# Editing an antibody against holo-ACP synthase

The starting design is an antibody Fv, modelled against a largely helical patch of holo-ACP synthase from an Actinomycetota bacterium.

Target: MDLVSVARLQHLLAVVGEPFSRKTWTTQEVTDCAGRTESLAARWAAKEATLKALGVGVDEIPMTDIEIYSQQSGAPELALSGRAAAAGRDAGLNCWSVSLSHDSGLAIAFVIGLGA

Starting design: VH: EVQLVESGGGVVQPGGSLRLSCAVSGFTLRNVLMHWVRQAPGKGLDWVSLIFTLGSIAYYADSVKGRFTISRDSSKNSLYLQMNSLRTEDTALYYCAKEPFEETSDGYYTHLIWGQGTMVTVSS VL: DIQMTQSPSSLSASVGDRVTITCRASQSGIGNPNWYQQKPGKAPKLLIYVADKLASGVPSRFSGSGSGTDFTLTISSLQPEDFATYYCQQQYSYPLTFGPGTKVDIK

Computed backbone of the complex, before any changes:
């Protein structure tokens, strides 16, 4: 589980700008969020929670290797690629579940990795 | 407790290079804004550079752009400033600084937590 | 970039005096500047944040005010430990910019 302040994210987007967005969210994630900062914050929280579940340090995995898709139902689905996928295999985690929510200026994500 | 310790300053001729280091403790270099600010002897404070550590996204003052490079190494919990093509006007005490996230009932605000600085002297 | 100016550049004052330092921004809407105190050989120390809020451990003789483009730092009764250089800093946009400083000396 991880928490992200929407106010902090708004500040970072204003200060750091588009390079921050490009390094943190995929094009599909940005499209799926439709400009809603709360939705972007929830996905950032999910990526941070995934890194905790993988037990990896900062810089080891690009944030875009952890992607949150919106299914047709609107339900979020977590997918790993590149270095994140390799870390998942190394940790024996091959099944992922994610839940996202936001309220009162906070975004929250809960991530579970399962495997043998 | 946040601590910032700068090192790597020294005396160098114009056109030379130096690499400054900032060892941080009390926090990790994860999703943070870090700055370099300098102060020429007897002069005021002059912002030099910032880095947002996620993605190592950096910005520079016009006076140093193309000559200075800010970077970090999270495994050593350290921030760096590579200074090339040094000029006499780069002579200054160089501070590493952290921008904490602070929020009040009135919203977000920004300030700096400073190290003690490392002296760079550029003279022929 | 937002330019910050300060007035006066220096002043001499006696212990007990009321001291006022002004800071002006090159544009309006910059919100609430910070003020730093710097003694010789030391790093700057946060004194006032968000225009008028005292940092932890700062004596109540310090106060900040202002709006628009004009901001002030006031020391109601100057003490021996207050002889220093004072900087305002805008926190609205990057690059973060500082005023040129006001040196407060003993008379």
């Amino acid at each position: 589980m991880d928490l992200v302040s929407v106010a902090r994210l708004q500040h970072l987007l204003a200060v750091v700008g588009e390079p921050f967005s490009r390094k943190t969210w995929t094009t599909q994630e940005v499209t799926d969020c439709a400009g809603r900062t709360e939705s972007l914050a929830a996905r950032w929280a999910a990526k941070e929670a995934t890194l905790k579940a993988l037990g990896v340090g900062v810089d080891e995995i690009p944030m875009t290797d952890i992607e949150i898709y919106s299914q047709q139902s609107g339900a979020p689905e977590l997918a790993l690629s590149g270095r994140a996928a390799a870390a998942g295999r190394d940790a024996g985690l091959n099944c992922w579940s994610v839940s996202l929510s936001h309220d009162s200026g906070l975004a929250i994500a809960f991530v579970i990795g399962l495997g043998a | 407790e946040v601590q910032l310790v700068e090192s790597g300053g020294g005396v160098v001729q114009p056109g030379g290079s130096l690499r400054l280091s900032c060892a941080v403790s009390g926090f990790t270099l994860r999703n943070v804004l870090m700055h370099w600010v300098r102060q020429a002897p007897g002069k005021g404070l002059d912002w030099v550079s910032l880095i947002f550590t996620l993605g190592s996204i950096a910005y520079y003052a016009d006076s140093v752009k193309g000559r200075f490079t800010i970077s970090r190494d999270s495994s050593k919990n350290s921030l760096y400033l590579q200074m090339n093509s040094l000029r006499t006007e780069d002579t200054a005490l160089y501070y590493c600084a952290k921008e904490p996230f602070e929020e009040t009932s009135d919203g977000y605000y920004t300030h700096l937590i400073w190290g003690q600085g490392t002296m760079v002297t550029v003279s022929s | 970039d937002i330019q910050m100016t300060q007035s006066p550049s220096s002043l001499s004052a006696s212990v007990g005096d009321r001291v006022t330092i002004t800071c002006r921004a090159s544009q309006s809407g910059i919100g609430n500047p910070n003020w730093y105190q710097q003694k010789p050989g030391k790093a700057p120390k946060l004194l006032i944040y968000v225009a008028d809020k005292l940092a932890s451990g700062v004596p109540s003789r310090f106060s900040g005010s202002g709006s628009g483009t004009d901001f002030t730092l006031t020391i109601s009764s100057l003490q021996p430990e207050d002889f220093a250089t004072y900087y305002c800093q805008q926190q609205y946009s990057y690059p973060l910019t500082f005023g040129p400083g006001t040196k407060v000396d003993i008379k």

Numbering runs sequentially along each chain, without an antibody numbering scheme. Every structure and binding outcome here is a computer prediction, not a measurement.

Heavy-chain CDR-H2 lies across a hydrophobic surface that includes target Leu12, Val16, Phe20 and Trp44, while CDR-H3 meets target Ala7, Arg8 and His11. Heavy-chain Arg30 and Arg72 form salt bridges with target Glu48 and Asp59, respectively. Each round edits the best design so far, the template, and is compared with it.

## Round 1: heavy-chain p.His111Tyr / light-chain p.Gly31Thr

Neither original residue, in CDR-H3 and CDR-L1 respectively, keeps in touch with the target. Is changing them a good idea?

Prediction: Good idea; affinity rises, and this becomes the template. The replacements make no lasting contact either, so the interface doesn't explain the gain, and neither can take sole credit.

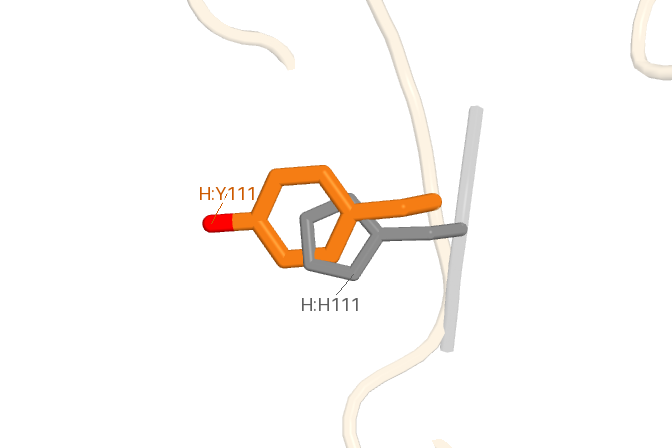
Heavy-chain p.His111Tyr has no target residue near enough to draw; close-ups show old side chains gray, new ones orange and target residues blue. These views use one predicted model apiece and draw its polar contacts as dashes; only those that persist from model to model count as bonds in the text.

## Round 2: heavy-chain p.Leu54Glu/p.Ile57Val

In CDR-H2, Leu54 touches target Phe20, Trp44 and Met63, and Ile57 touches target Val16, Pro19, Phe20 and Lys23. What outcome should we expect?

Prediction: Binding is likely severely impaired, and no reliable pose emerges. Burying glutamate's charge among hydrophobic residues is a plausible cause, though the edits come together.

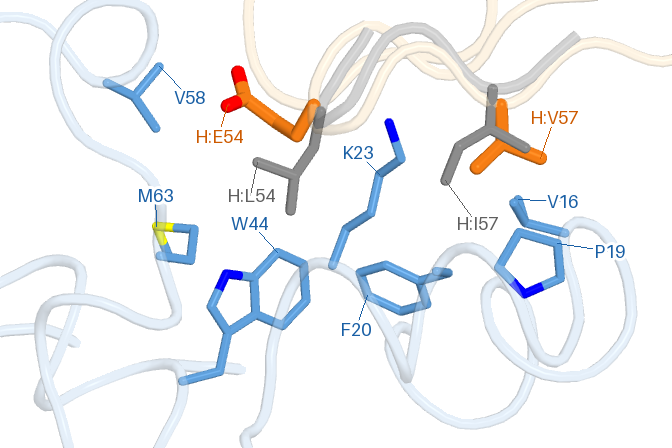
Heavy-chain p.Leu54Glu/p.Ile57Val, laid onto the earlier pose, near target Val16, Phe20, Trp44 and Met63.

## Round 3: heavy-chain p.Phe52Val/p.Phe101Glu

Phe52 in CDR-H2 rests on target Leu12, Val16 and Phe20, and Phe101 in CDR-H3 on target Ala7, Arg8 and His11. Could these edits weaken the interaction?

Prediction: Yes, drastically. The variant has no convincing placement. Losing both rings probably strips away too much packing, with each one's share unknown.

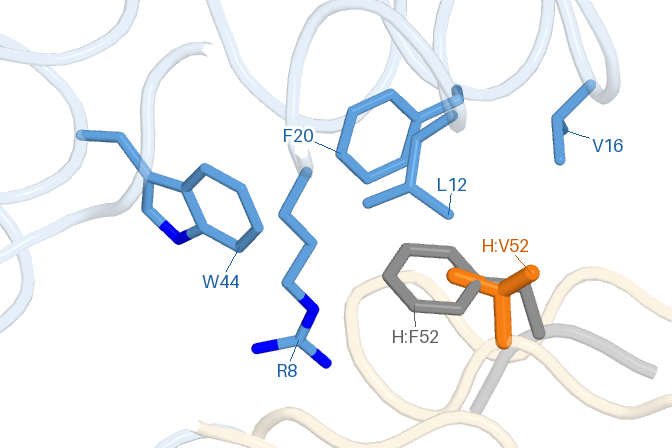
Heavy-chain p.Phe52Val near target Leu12, Val16 and Phe20.

## Round 4: heavy-chain p.Arg30His

Besides its salt bridge to target Glu48, Arg30 in CDR-H1 touches target Val58. Would binding suffer with histidine?

Prediction: No, it would hold steady, so the template stays. His30 hydrogen-bonds to target Glu48 and still touches Val58, suggesting that a neutral polar partner suffices.

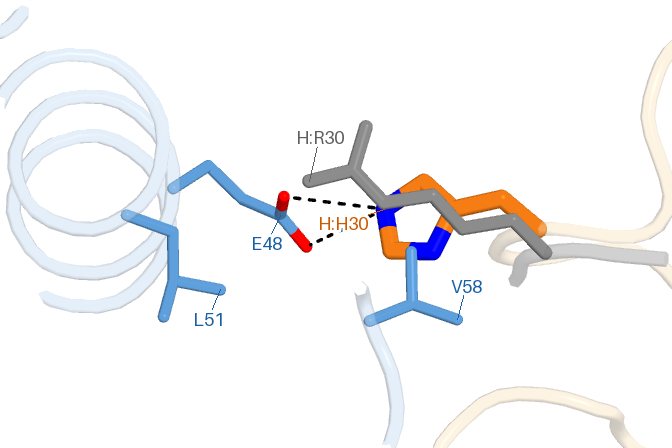
Heavy-chain p.Arg30His near target Glu48, Leu51 and Val58.

## Round 5: heavy-chain p.Gly55Phe

Gly55 in CDR-H2 offers only a backbone hydrogen bond to target Lys23. What happens with phenylalanine here?

Prediction: Binding probably improves greatly, making this the template. The ring nestles against target Phe20, Lys23, Val58 and Met63, apparently filling space that glycine leaves empty. Nearby, heavy-chain Leu54 trades target Phe20 for Val58, and heavy-chain Asn31 loses its hydrogen bond to target Glu48 while gaining another to Arg8.

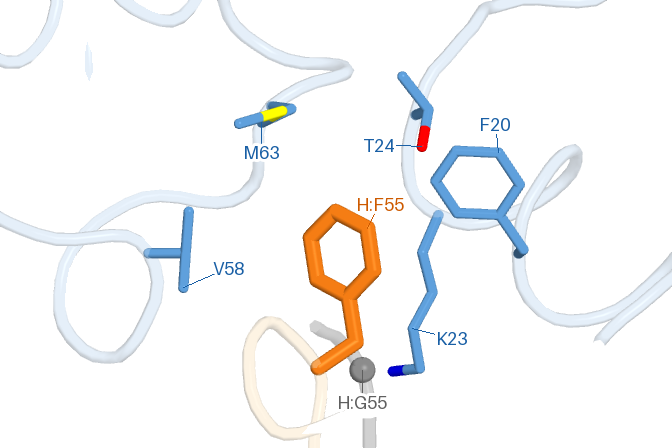
Heavy-chain p.Gly55Phe among target Phe20, Lys23, Val58 and Met63.

## Round 6: heavy-chain p.Leu54Met / light-chain p.Tyr94Gln

Heavy-chain Leu54 now touches target Trp44 and Val58, while light-chain Tyr94 in CDR-L3 leans on target Val15. Would this variant beat the template?

Prediction: Probably not; they'd be even. Met54 keeps leucine's partners, and Gln94 still touches target Val15, adding a hydrogen bond to its backbone. Both seem adequate stand-ins.

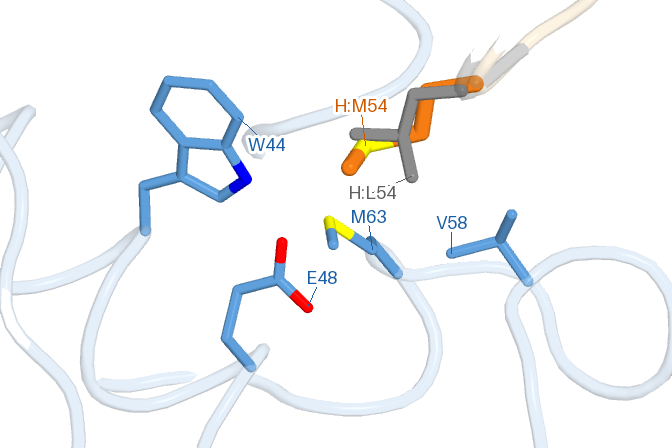
Heavy-chain p.Leu54Met near target Trp44, Val58 and Met63.

## Round 7: heavy-chain p.Tyr108Trp / light-chain p.Leu96Ile

Heavy-chain Tyr108 in CDR-H3 touches target Ala7, Arg8 and His11; light-chain Leu96 in CDR-L3 has no regular target partner. Good idea or bad?

Prediction: Good idea; affinity rises, and both edits enter the template. Trp108 retains only target His11, which light-chain Tyr94 now also reaches, while Ile96 stays off the interface. Better packing around that histidine might help, but neither edit is tested alone.

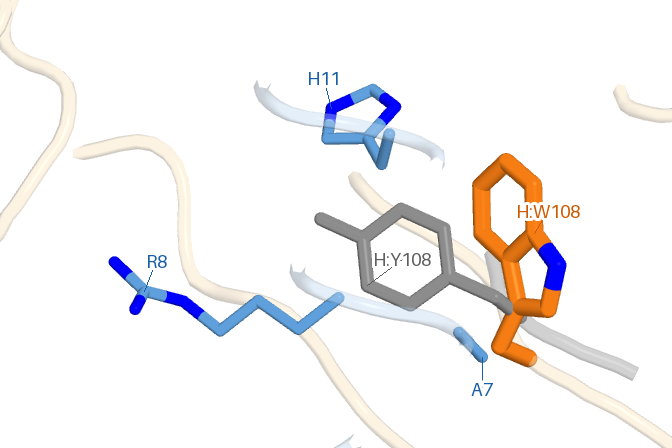
Heavy-chain p.Tyr108Trp beside target Ala7, Arg8 and His11.

## Round 8: heavy-chain p.Leu33Val/p.Leu54Gly

Leu33 in CDR-H1 covers target Leu12 and Val15, and Leu54 covers target Trp44 and Val58. How should the smaller residues compare?

Prediction: Binding is likely much impaired. Val33 loses target Leu12, while Gly54 loses target Trp44 and only grazes Val58. Other contacts come and go, but the shortened residues probably leave hydrophobic gaps.

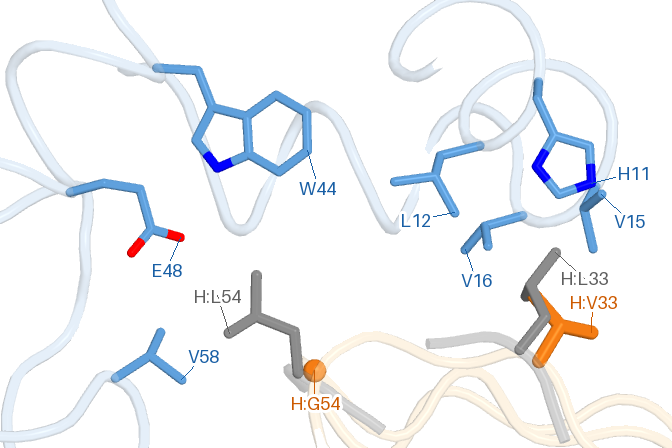
Heavy-chain p.Leu33Val/p.Leu54Gly near target Leu12, Val15, Trp44 and Val58.

## Round 9: heavy-chain p.Leu33Lys

The template still has Leu33 against target Leu12 and Val15. Could lysine weaken the interaction?

Prediction: Yes, severely, leaving no trustworthy pose. Those nonpolar target side chains offer a charge no partner, which probably makes burying it costly.

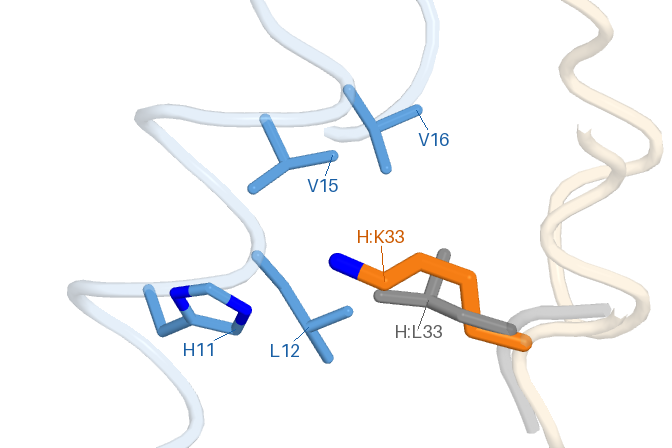
Heavy-chain p.Leu33Lys, laid onto the earlier pose, near target His11, Leu12 and Val15.

## Round 10: heavy-chain p.Phe55Tyr

Phe55 sits among target Phe20, Lys23, Val58 and Met63. Would binding suffer from an added hydroxyl?

Prediction: No, it would hold steady, and the template stands. Tyr55 keeps those partners and hydrogen-bonds to target Thr24. The bond may merely repay the cost of taking the hydroxyl out of water.

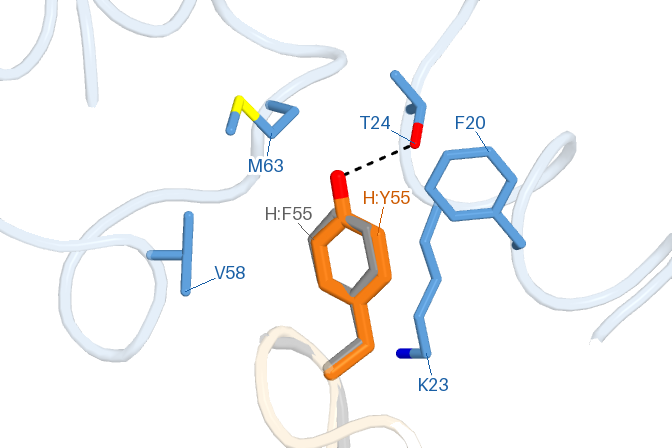
Heavy-chain p.Phe55Tyr near target Phe20, Lys23 and Thr24.

## Round 11: heavy-chain p.Leu33Ile

What happens when Leu33, against target Leu12 and Val15, becomes its isomer?

Prediction: Binding probably stays level, so leucine remains. Ile33 lets go of target Val15 but holds Leu12, suggesting that hydrophobic cover there matters more than exact shape.

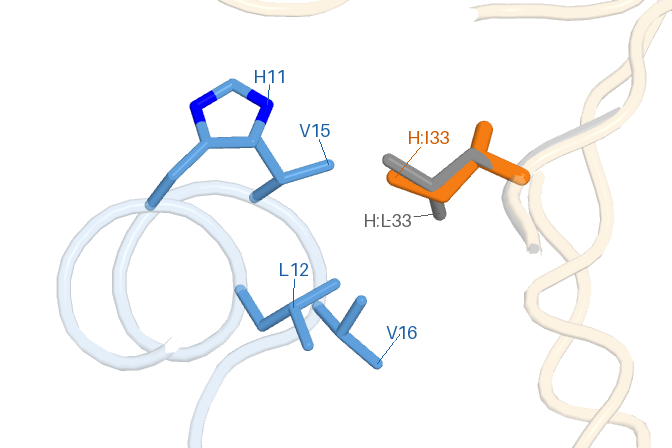
Heavy-chain p.Leu33Ile beside target Leu12 and Val15.

## Round 12: heavy-chain p.Val32Ser/p.Phe55Leu

Val32 in CDR-H1 only brushes target Arg8, whereas Phe55 spans target Phe20, Lys23, Val58 and Met63. Would this variant beat the template?

Prediction: Probably not; expect a tie. Ser32 is equally peripheral. Leu55 keeps target Phe20 and Lys23, with a backbone hydrogen bond to the latter, so a ring seems optional here.

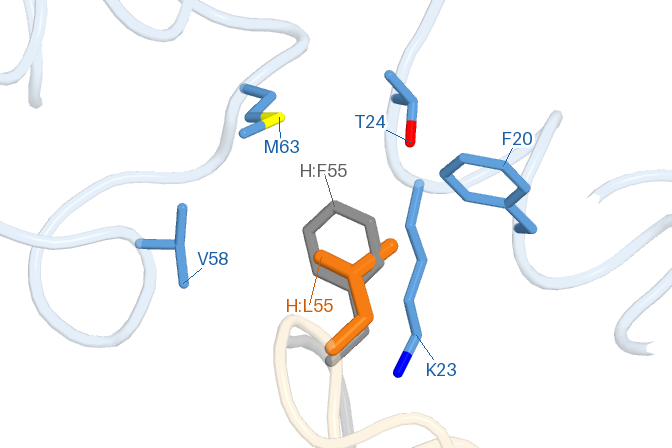
Heavy-chain p.Phe55Leu near target Phe20, Lys23 and Met63.

## Round 13: heavy-chain p.Ile57Val

Ile57 currently lies on target Val16, Pro19 and Phe20. Is trimming it a good idea?

Prediction: Neither good nor bad; binding holds steady and the template stays. Val57 keeps target Val16 and Pro19, exchanging Phe20 for Lys23. This points toward heavy-chain Glu54 as round 2's problem, although the template has since changed.

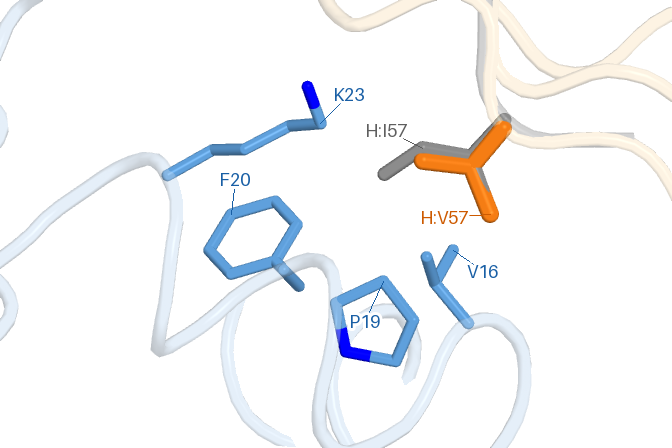
Heavy-chain p.Ile57Val beside target Val16, Pro19, Phe20 and Lys23.

## Round 14: heavy-chain p.Phe55His

What should we expect when a polar ring takes Phe55's place against target Phe20, Lys23, Val58 and Met63?

Prediction: Binding is likely comparable, so phenylalanine stays. His55 loses target Val58 but hydrogen-bonds to Thr24 and, through the backbone, Lys23. Filling this space seems to matter more than the precise chemistry.

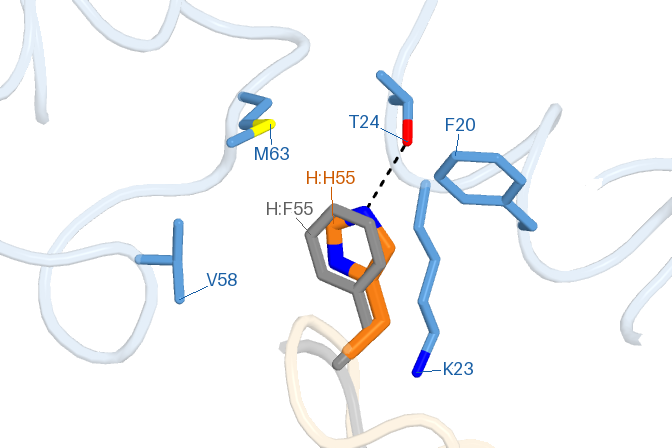
Heavy-chain p.Phe55His near target Phe20, Lys23 and Thr24.

## Round 15: heavy-chain p.Leu54Ile / light-chain p.Tyr94Gln

Heavy-chain Leu54 contacts target Trp44 and Val58; light-chain Tyr94 contacts target His11 and Val15. Could these edits weaken the interaction?

Prediction: Unlikely; it should stay similar, leaving the template in place. Ile54 keeps only target Val58, and Gln94 just skims target Val15, so the lost contacts appear dispensable.

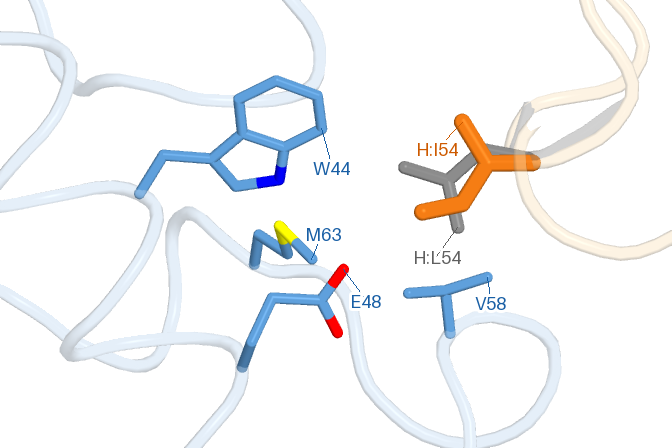
Heavy-chain p.Leu54Ile near target Trp44 and Val58.

## Round 16: heavy-chain p.Leu54Met

Would binding suffer if methionine replaced Leu54 against target Trp44 and Val58, with no accompanying edit?

Prediction: No, it would hold steady, and leucine is retained. Met54 reaches the same partners, consistent with a site that accepts various sizeable hydrophobic side chains.

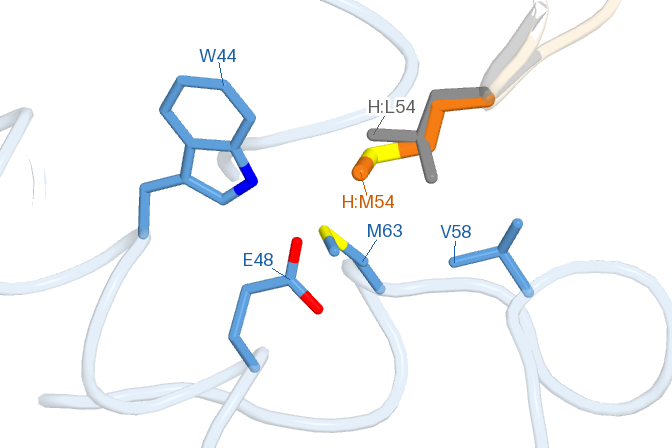
Heavy-chain p.Leu54Met beside target Trp44, Glu48 and Val58.

## Round 17: heavy-chain p.Phe52Ile

Phe52 spans target Leu12, Val16 and Phe20. What happens with isoleucine instead?

Prediction: Binding probably deteriorates sharply, and no dependable pose is found. As round 3 hinted, a smaller, branched hydrophobe seems unable to replace this broad, flat ring.

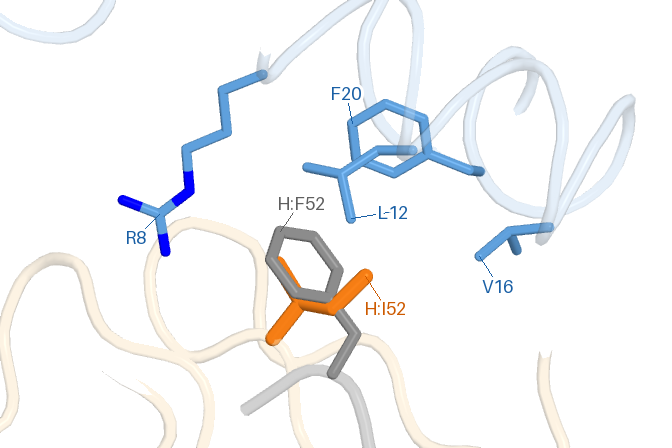
Heavy-chain p.Phe52Ile near target Leu12, Val16 and Phe20.

## The final design

The round 7 template is best overall, with a confidently modelled interface and far better predicted binding than the start. It carries heavy-chain p.Gly55Phe/p.Tyr108Trp/p.His111Tyr and light-chain p.Gly31Thr/p.Leu96Ile.

Final design: VH: EVQLVESGGGVVQPGGSLRLSCAVSGFTLRNVLMHWVRQAPGKGLDWVSLIFTLFSIAYYADSVKGRFTISRDSSKNSLYLQMNSLRTEDTALYYCAKEPFEETSDGWYTYLIWGQGTMVTVSS VL: DIQMTQSPSSLSASVGDRVTITCRASQSGITNPNWYQQKPGKAPKLLIYVADKLASGVPSRFSGSGSGTDFTLTISSLQPEDFATYYCQQQYSYPITFGPGTKVDIK

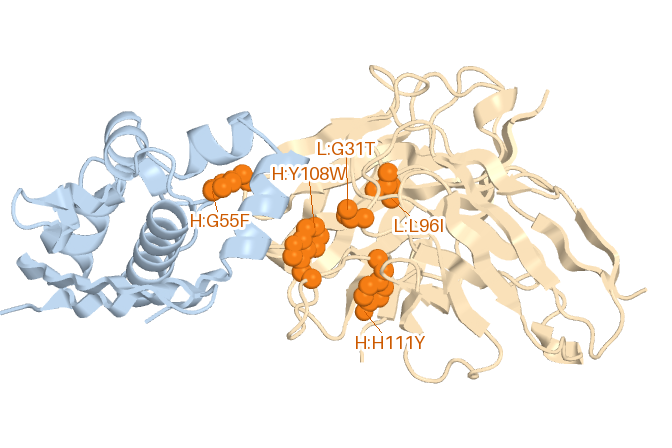
The whole final complex, with the target pale blue, the binder pale orange and side chains changed from the start as orange spheres.

## What this target wants

The predictions favor a well-filled hydrophobic interface built around CDR-H2. Keep heavy-chain Phe52 over target Leu12, Val16 and Phe20. Give heavy-chain position 55 a substantial side chain against target Phe20 and Lys23: phenylalanine brings the clearest gain, and tyrosine, histidine and apparently leucine match it.

On the heavy chain, they also favor leucine or isoleucine at 33, leucine, methionine or apparently isoleucine at 54, and isoleucine or valine at 57. Position 30 can offer target Glu48 either arginine or histidine. Phe101 and Trp108 are worth keeping near target His11, though their individual contributions are unresolved, while light-chain position 94 looks permissive.

Avoid smaller branched residues at heavy-chain 52, lysine at 33 and glycine at 55. Paired edits also caution against glutamate at heavy-chain 54 or 101, and against shrinking 33 and 54 together.